The target is a DUF3168 domain-containing protein: MDEVFWALLSGSSAVQSLVGERIFWGIAPQSAGLPYLVLNIISATDNPHMQGAGGFFQYRVQVDSYGADRSAARTLSRAVRGEINGTRAGEIRLILFDAEREIFESGADGRPFRISQDYIVTWRPDHG

The starting binder is: SALRRLIRELERALRVARRKERYSPEERRRAAQRAIGALREFLRGVRDPEELEDFEIAYFFLEQQQNGFGPALPALLERFLEIAREVFRRRHQ

The predicted pose of the binder on its target:
Amino acid sequence: MDEVFWALLSGSSAVQSLVGERIFWGIAPQSAGLPYLVLNIISATDNPHMQGAGGFFQYRVQVDSYGADRSAARTLSRAVRGEINGTRAGEIRLILFDAEREIFESGADGRPFRISQDYIVTWRPDHG
Amino acid sequence: SALRRLIRELERALRVARRKERYSPEERRRAAQRAIGALREFLRGVRDPEELEDFEIAYFFLEQQQNGFGPALPALLERFLEIAREVFRRRHQ
């Protein structure tokens, strides 16, 4: 799942034009230039199928957009949502935007501004 | 039709989810349960594999919300309503 999700973002011209290759799972390097993305899998559930087909895995993926100012973080967060919301890619059956929050402590003491988004990623391993 | 009912119940659920402060916890649970029931009924008649997958995904998400809508659920309901309306347009062209 995570390789396909990363590839959707890294392959997007809209996202790449803002962050280049600065898309990190878990934590960004301390030296990372702004803006950048940090991705985290917050939870995963294995759901039983209703009939006939194999079950789905559903991941809650948090996408954090970091910017030097609020406008930069917002622009990046909107580019991410525009690229992946409603997208299907191979074993990723559907990505749905669920939630967004702005972190009010962002920007204090030179810290970058951060906007966090949650996406529900439905993933079906092939083969039954 | 079951699809028309599903669209109506999703629209009602979306109104409730957008204005949770206007509704009791029980009213919010009932709106979620009505949408789940409409979706379950619609699914019994779905034969297109692509539609079946889309609405099974929706059912999974909605079932997780059966106790009332979370803070961000309006976006999910908006997306599922869009999908249902797209199916409706395809069937009536």

Every structure and binding effect described here is predicted by computation rather than measured in a laboratory.

Problem: Is the binder mutant Q65N/R79F predicted to bind worse than the template, which for now is the starting design?

Solution: No, better, and it becomes the template. On binder helix 4, Arg79 lies against target Leu96, whereas Phe79 also reaches Gly86 and Leu94. Position 65 makes no lasting contact either way. An aromatic ring plausibly suits this leucine patch better than a charge, though the two mutations are not tested separately.

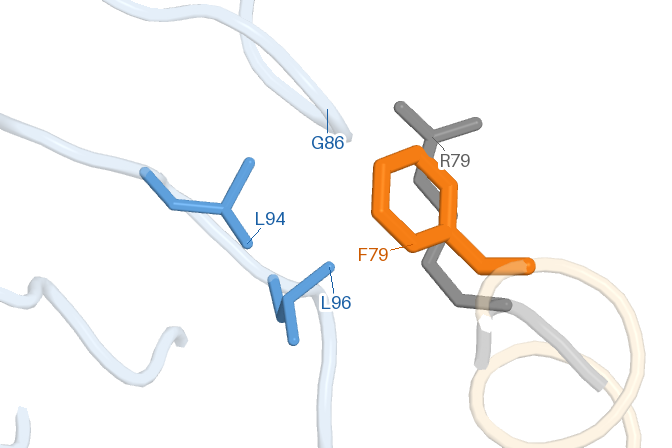
R79F beside target Gly86, Leu94 and Leu96, with the old side chain gray, the new one orange and target residues blue. Throughout, dashed lines are the polar contacts of just the one model drawn; the description keeps to bonds found in a majority of the models.

Problem: Give a verdict on N65D/F80V: tighter, looser or the same predicted binding?

Solution: Looser, so the template stays. The mutant cannot be placed reliably on the target. Binder Phe80 rests on target Leu96, which a small valine may fail to reach, but the new charge at position 65 could also be responsible.

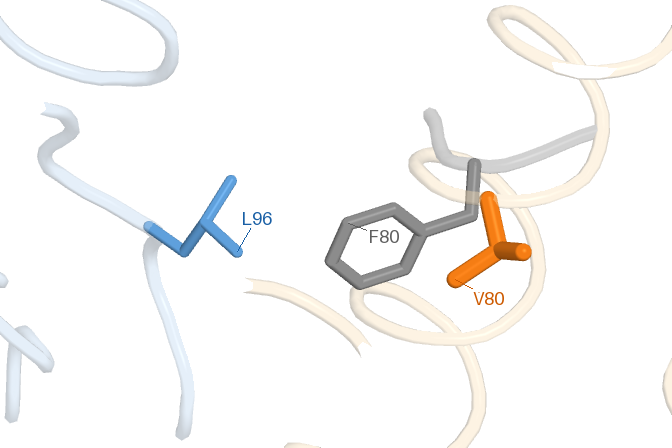
F80V near target Leu96, with the mutant laid onto the template's pose.

Problem: How would G68N/A75Q change the modelled interaction?

Solution: It would strengthen it greatly, and both mutations are kept. Binder Ala75 only grazes target Arg81. Gln75 hydrogen-bonds to target Asn85 and the Phe97 backbone while lying against Leu96. Loop position 68 has no steady contact before or after, so the glutamine's reach and amide probably explain the gain, even as binder Phe79 leaves target Gly86 and Leu94.

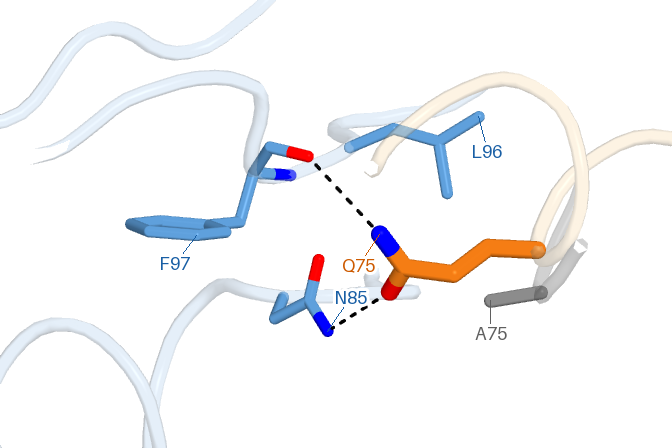
A75Q with target Asn85, Leu96 and Phe97, the old binder laid onto the new pose.

Problem: Is E56Q/N67D expected to bind worse than the template?

Solution: Yes, much worse, and it is dropped. On binder helix 3, Glu56 sits against target His49 and Gln51; Gln56 hydrogen-bonds to His49 and touches Phe56. Position 67 stays off the interface. Binder Ile57 loses target Arg93 and binder Phe61 loses target Leu96, but other contacts form, so the size of the setback is not well explained.

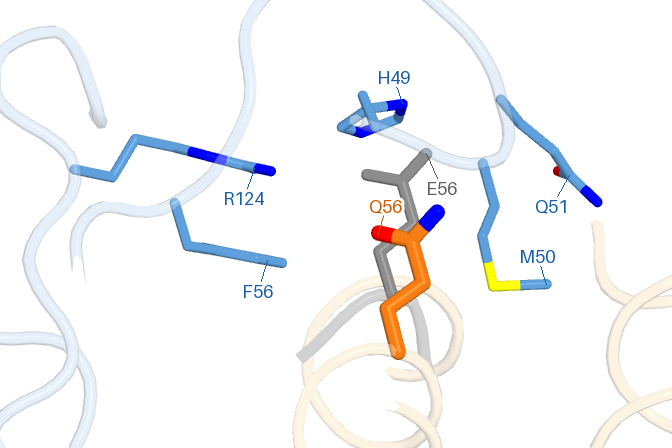
E56Q among target His49, Met50, Gln51, Phe56 and Arg124.

Problem: What is the computed verdict on D54E: tighter, looser or the same?

Solution: Tighter, making this the template. Both acids form a salt bridge with target Arg88. The extra methylene may let helix 3 settle more comfortably: a few contacts lapse, but binder Glu56 now pairs with target Arg124, and binder Phe60 gains target Phe57 and Thr122.

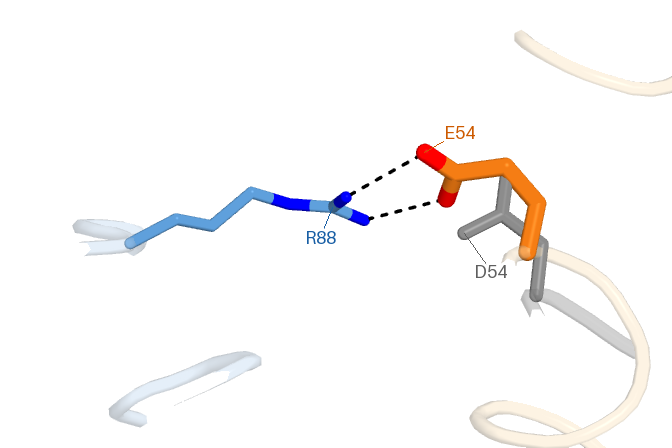
D54E beside target Arg88.

Problem: How would E53D/A72F alter predicted binding?

Solution: It would weaken it severely, leaving no dependable pose, and the template stands. Binder Glu53 forms salt bridges with target Arg93 and Arg124, which a shorter aspartate may struggle to span. Binder Ala72 sits close enough for its backbone to hydrogen-bond with target Phe97 and Asp98, probably leaving little room for a ring. Either mutation could be the cause.

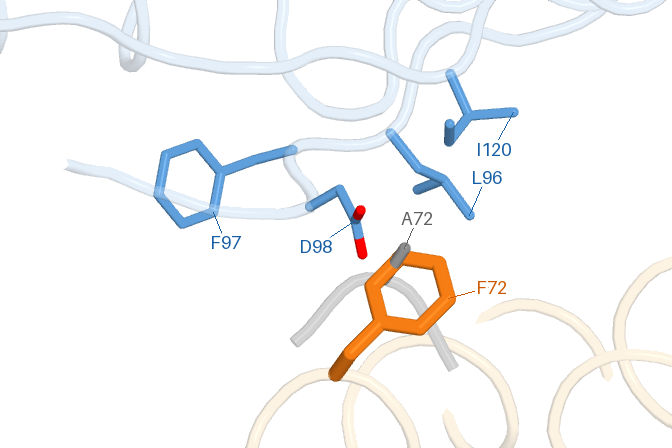
A72F with target Leu96, Phe97, Asp98 and Ile120.

Problem: Does L76M/F79I bind worse than the template in the prediction?

Solution: No, better, and both mutations carry forward. Binder Phe79, by now resting on target Arg88, gives way to an isoleucine that meets Leu94. Met76 only brushes target Leu96, against which Leu76 packs. The aliphatic pairing at position 79 may supply the benefit, but neither mutation is isolated.

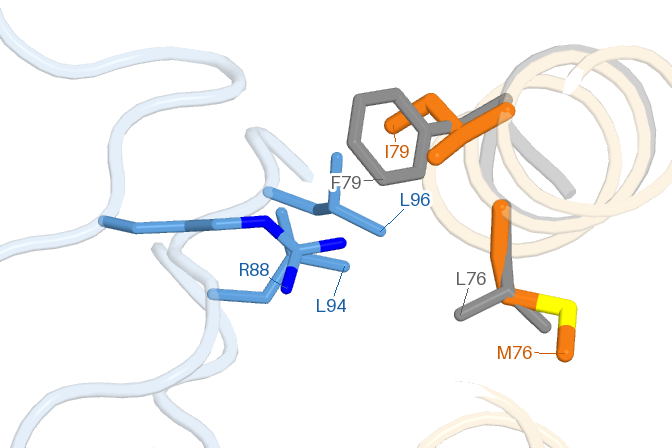
L76M/F79I with target Arg88, Leu94 and Leu96.

Problem: Is predicted binding tighter, looser or the same with I57L/H92N?

Solution: About the same, so the template is retained. Like Ile57, binder Leu57 lies on target Phe56 and Arg93. It adds Thr122, while binder Phe80 loses target Leu94. Position 92 makes no regular contact. Either branched hydrophobic residue seems to serve at position 57.

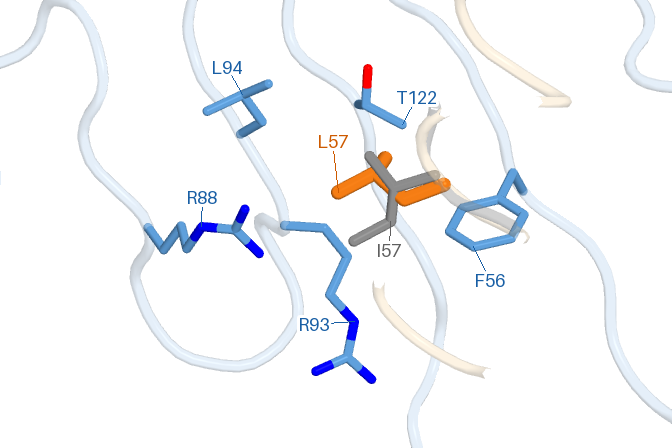
I57L among target Phe56, Arg88, Arg93, Leu94 and Thr122.

Problem: What would P71M do to the computed interaction?

Solution: It would weaken it sharply, and it is not kept. At the start of helix 4, binder Pro71 nestles against target Phe97 and Asp98; Met71 merely skims Asp98 and Glu100. The binder shifts, and its Phe60 loses target Phe57 and Gln58. Proline's compact, rigid ring probably helps seat the whole interface.

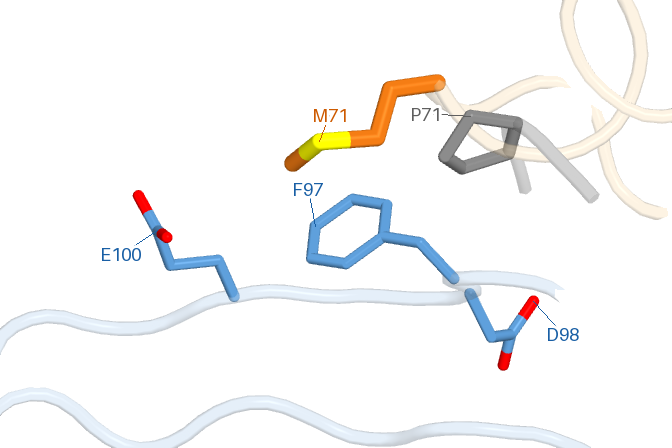
P71M with target Phe97, Asp98 and Glu100.

Problem: Is R12A/F42V modelled as a worse binder than the template?

Solution: No, it is roughly equivalent, and the template is unchanged. These positions, on binder helices 1 and 2, have no sustained target contact before or after, which probably explains why they matter so little.

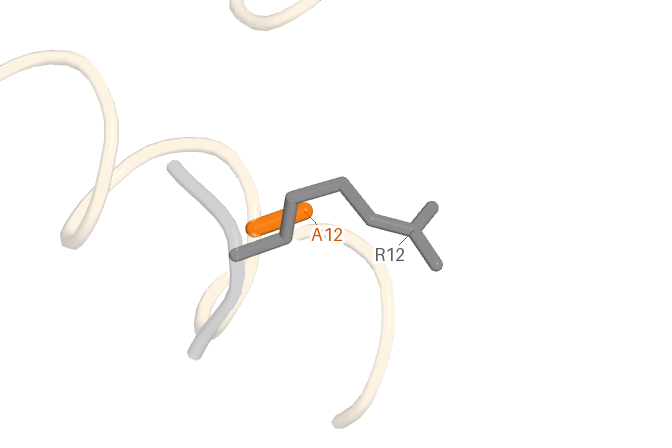
R12A, with no target residue close enough to be drawn.

Problem: Give a verdict on E53W/F60G: is binding expected to be tighter, looser or the same?

Solution: Far looser, with no trustworthy pose, so it is discarded. Tryptophan cannot replace the salt bridges from binder Glu53 to target Arg93 and Arg124. Glycine removes the ring that covers target Phe56, Phe57, Gln58 and Thr122, and may also destabilize helix 3.

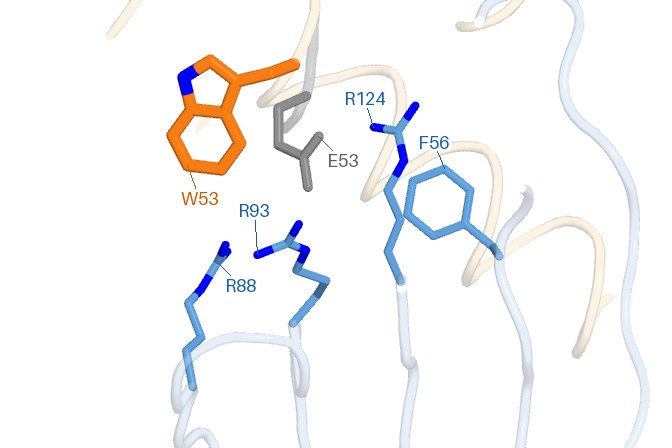
E53W near target Phe56, Arg88, Arg93 and Arg124, with the mutant laid onto the template's pose.

Problem: How would E54N/F60R affect the predicted interaction?

Solution: It would weaken it greatly, and the template stays. Binder Asn54 offers target Arg88 a hydrogen bond in place of a salt bridge. Binder Arg60 keeps target Phe56 but turns toward Asn47 and the Pro48 backbone, giving up Phe57, Gln58 and Thr122. Binder Gln64 and Asn65 also lose target Gln58. The new polar contacts apparently cannot repay these losses.

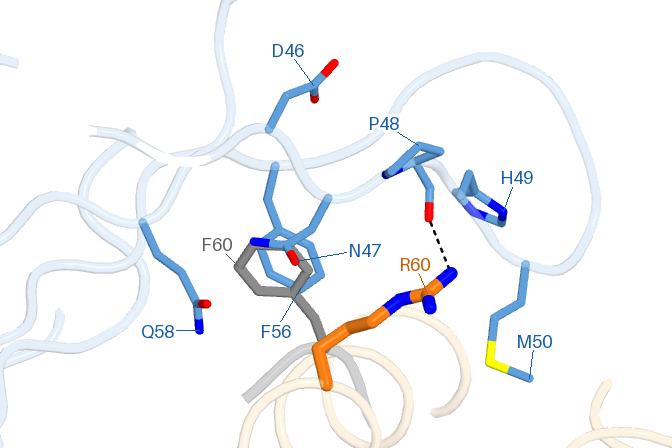
F60R with target Asn47, Pro48, Phe56 and Gln58 among its neighbors.

Problem: Is F60V/F61S predicted to bind worse than the template?

Solution: Yes, far worse, and it is set aside. Binder Val60 touches target Asn47 and Phe56 but misses Phe57, Gln58 and Thr122. Where binder Phe61 covers target Leu96 and Ile120, serine just grazes Gln58 and Thr122. The backbone bond from binder Ala72 to target Phe97 also goes. Small side chains probably leave this strand surface poorly covered.

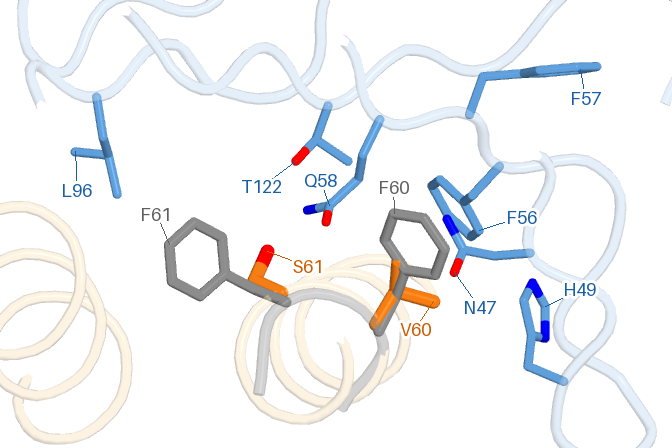
F60V/F61S with target Asn47, Phe56, Phe57, Gln58, Leu96 and Thr122.

Problem: Tighter, looser or the same: what is the modelled verdict on N65T/I83L?

Solution: Much looser, so neither mutation is kept. In the current template, binder Asn65 hydrogen-bonds to target Gln58; Thr65 only brushes Asp98. Position 83 loses a faint contact with target Arg88. The pose moves, pulling binder Phe60 off target Phe57 and Gln58 and parting binder Glu56 from target Arg124. The missing hydrogen bond is the likelier cause.

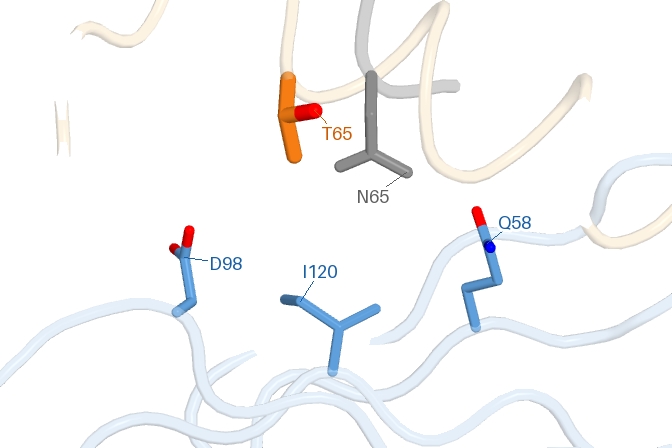
N65T with target Gln58, Asp98 and Ile120.

Problem: How would F61I/N65D change computed binding?

Solution: It would weaken it drastically, with no credible placement, and the template holds. Isoleucine may not span target Leu96 and Ile120 as binder Phe61 does. Asp65 replaces the amide that bonds to target Gln58 and might be repelled by target Asp98. Both mutants carrying Asp65 lack a reliable pose, though each has another mutation.

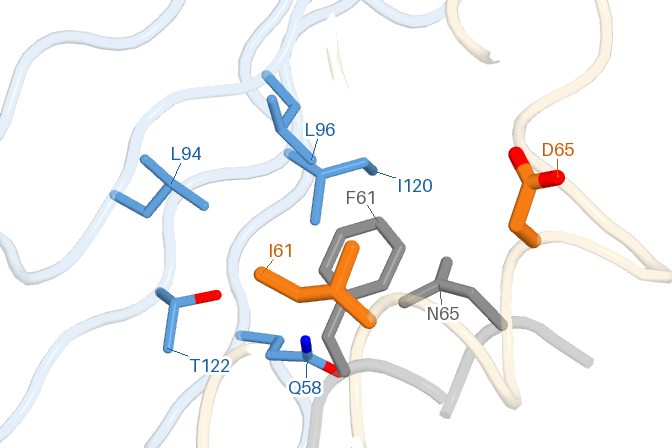
F61I/N65D with target Gln58, Leu94, Leu96, Ile120 and Thr122.

Problem: Is E53H/G70F expected to bind worse than the template?

Solution: Yes, much worse, with an uncertain pose, and it is dropped. Histidine lacks the negative charge that pairs binder Glu53 with target Arg93 and Arg124. Binder Gly70 lies just within reach of target Asp98, and a bulky ring could distort its loop.

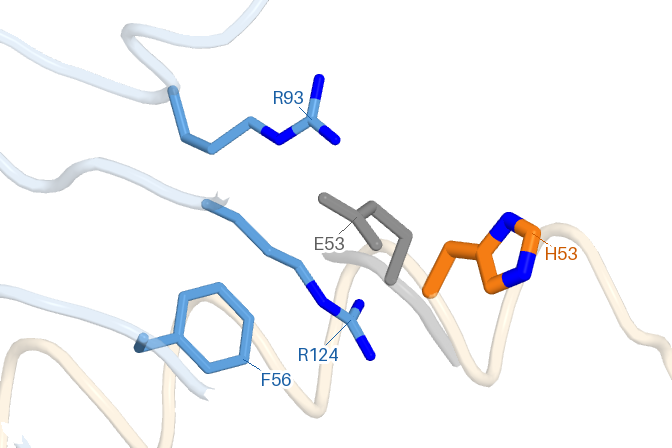
E53H near target Phe56, Arg93 and Arg124, with the mutant laid onto the template's pose.

The best design carries D54E/Q65N/G68N/A75Q/L76M/R79I. It has a confidently modelled interface and is predicted to bind far better than the starting design: SALRRLIRELERALRVARRKERYSPEERRRAAQRAIGALREFLRGVRDPEELEEFEIAYFFLEQNQNNFGPALPQMLEIFLEIAREVFRRRHQ

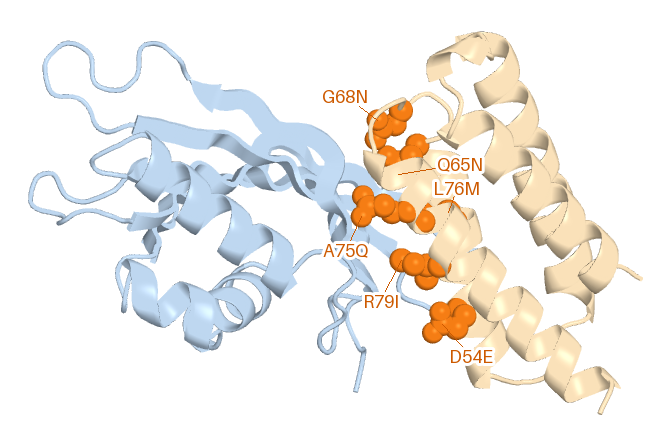
The final complex, with the target pale blue, the binder pale orange and side chains that differ from the start as orange spheres.

The predictions favor a binder that covers the target's strands with hydrophobic side chains: Phe60 over target Phe56, Phe57, Gln58 and Thr122, Phe61 over target Leu96 and Ile120, isoleucine or leucine at binder position 57, and Ile79 and Phe80 against target Leu94. Binder glutamates at 53, 54 and 56 meet target Arg88, Arg93 and Arg124. Amides add hydrogen bonds, from binder Asn65 to target Gln58, Asn68 to target Asp98, and Gln75 to target Asn85 and the Phe97 backbone. Compact binder Pro71 and Ala72 fit closely against target Phe97 and Asp98.

The predictions disfavor replacing those glutamates, the rings at binder positions 60, 61 and 80, or Asn65, and adding bulk at positions 70 to 72. Of these cautions, only the one for Pro71 rests on a single mutation; the others are inferred from pairs.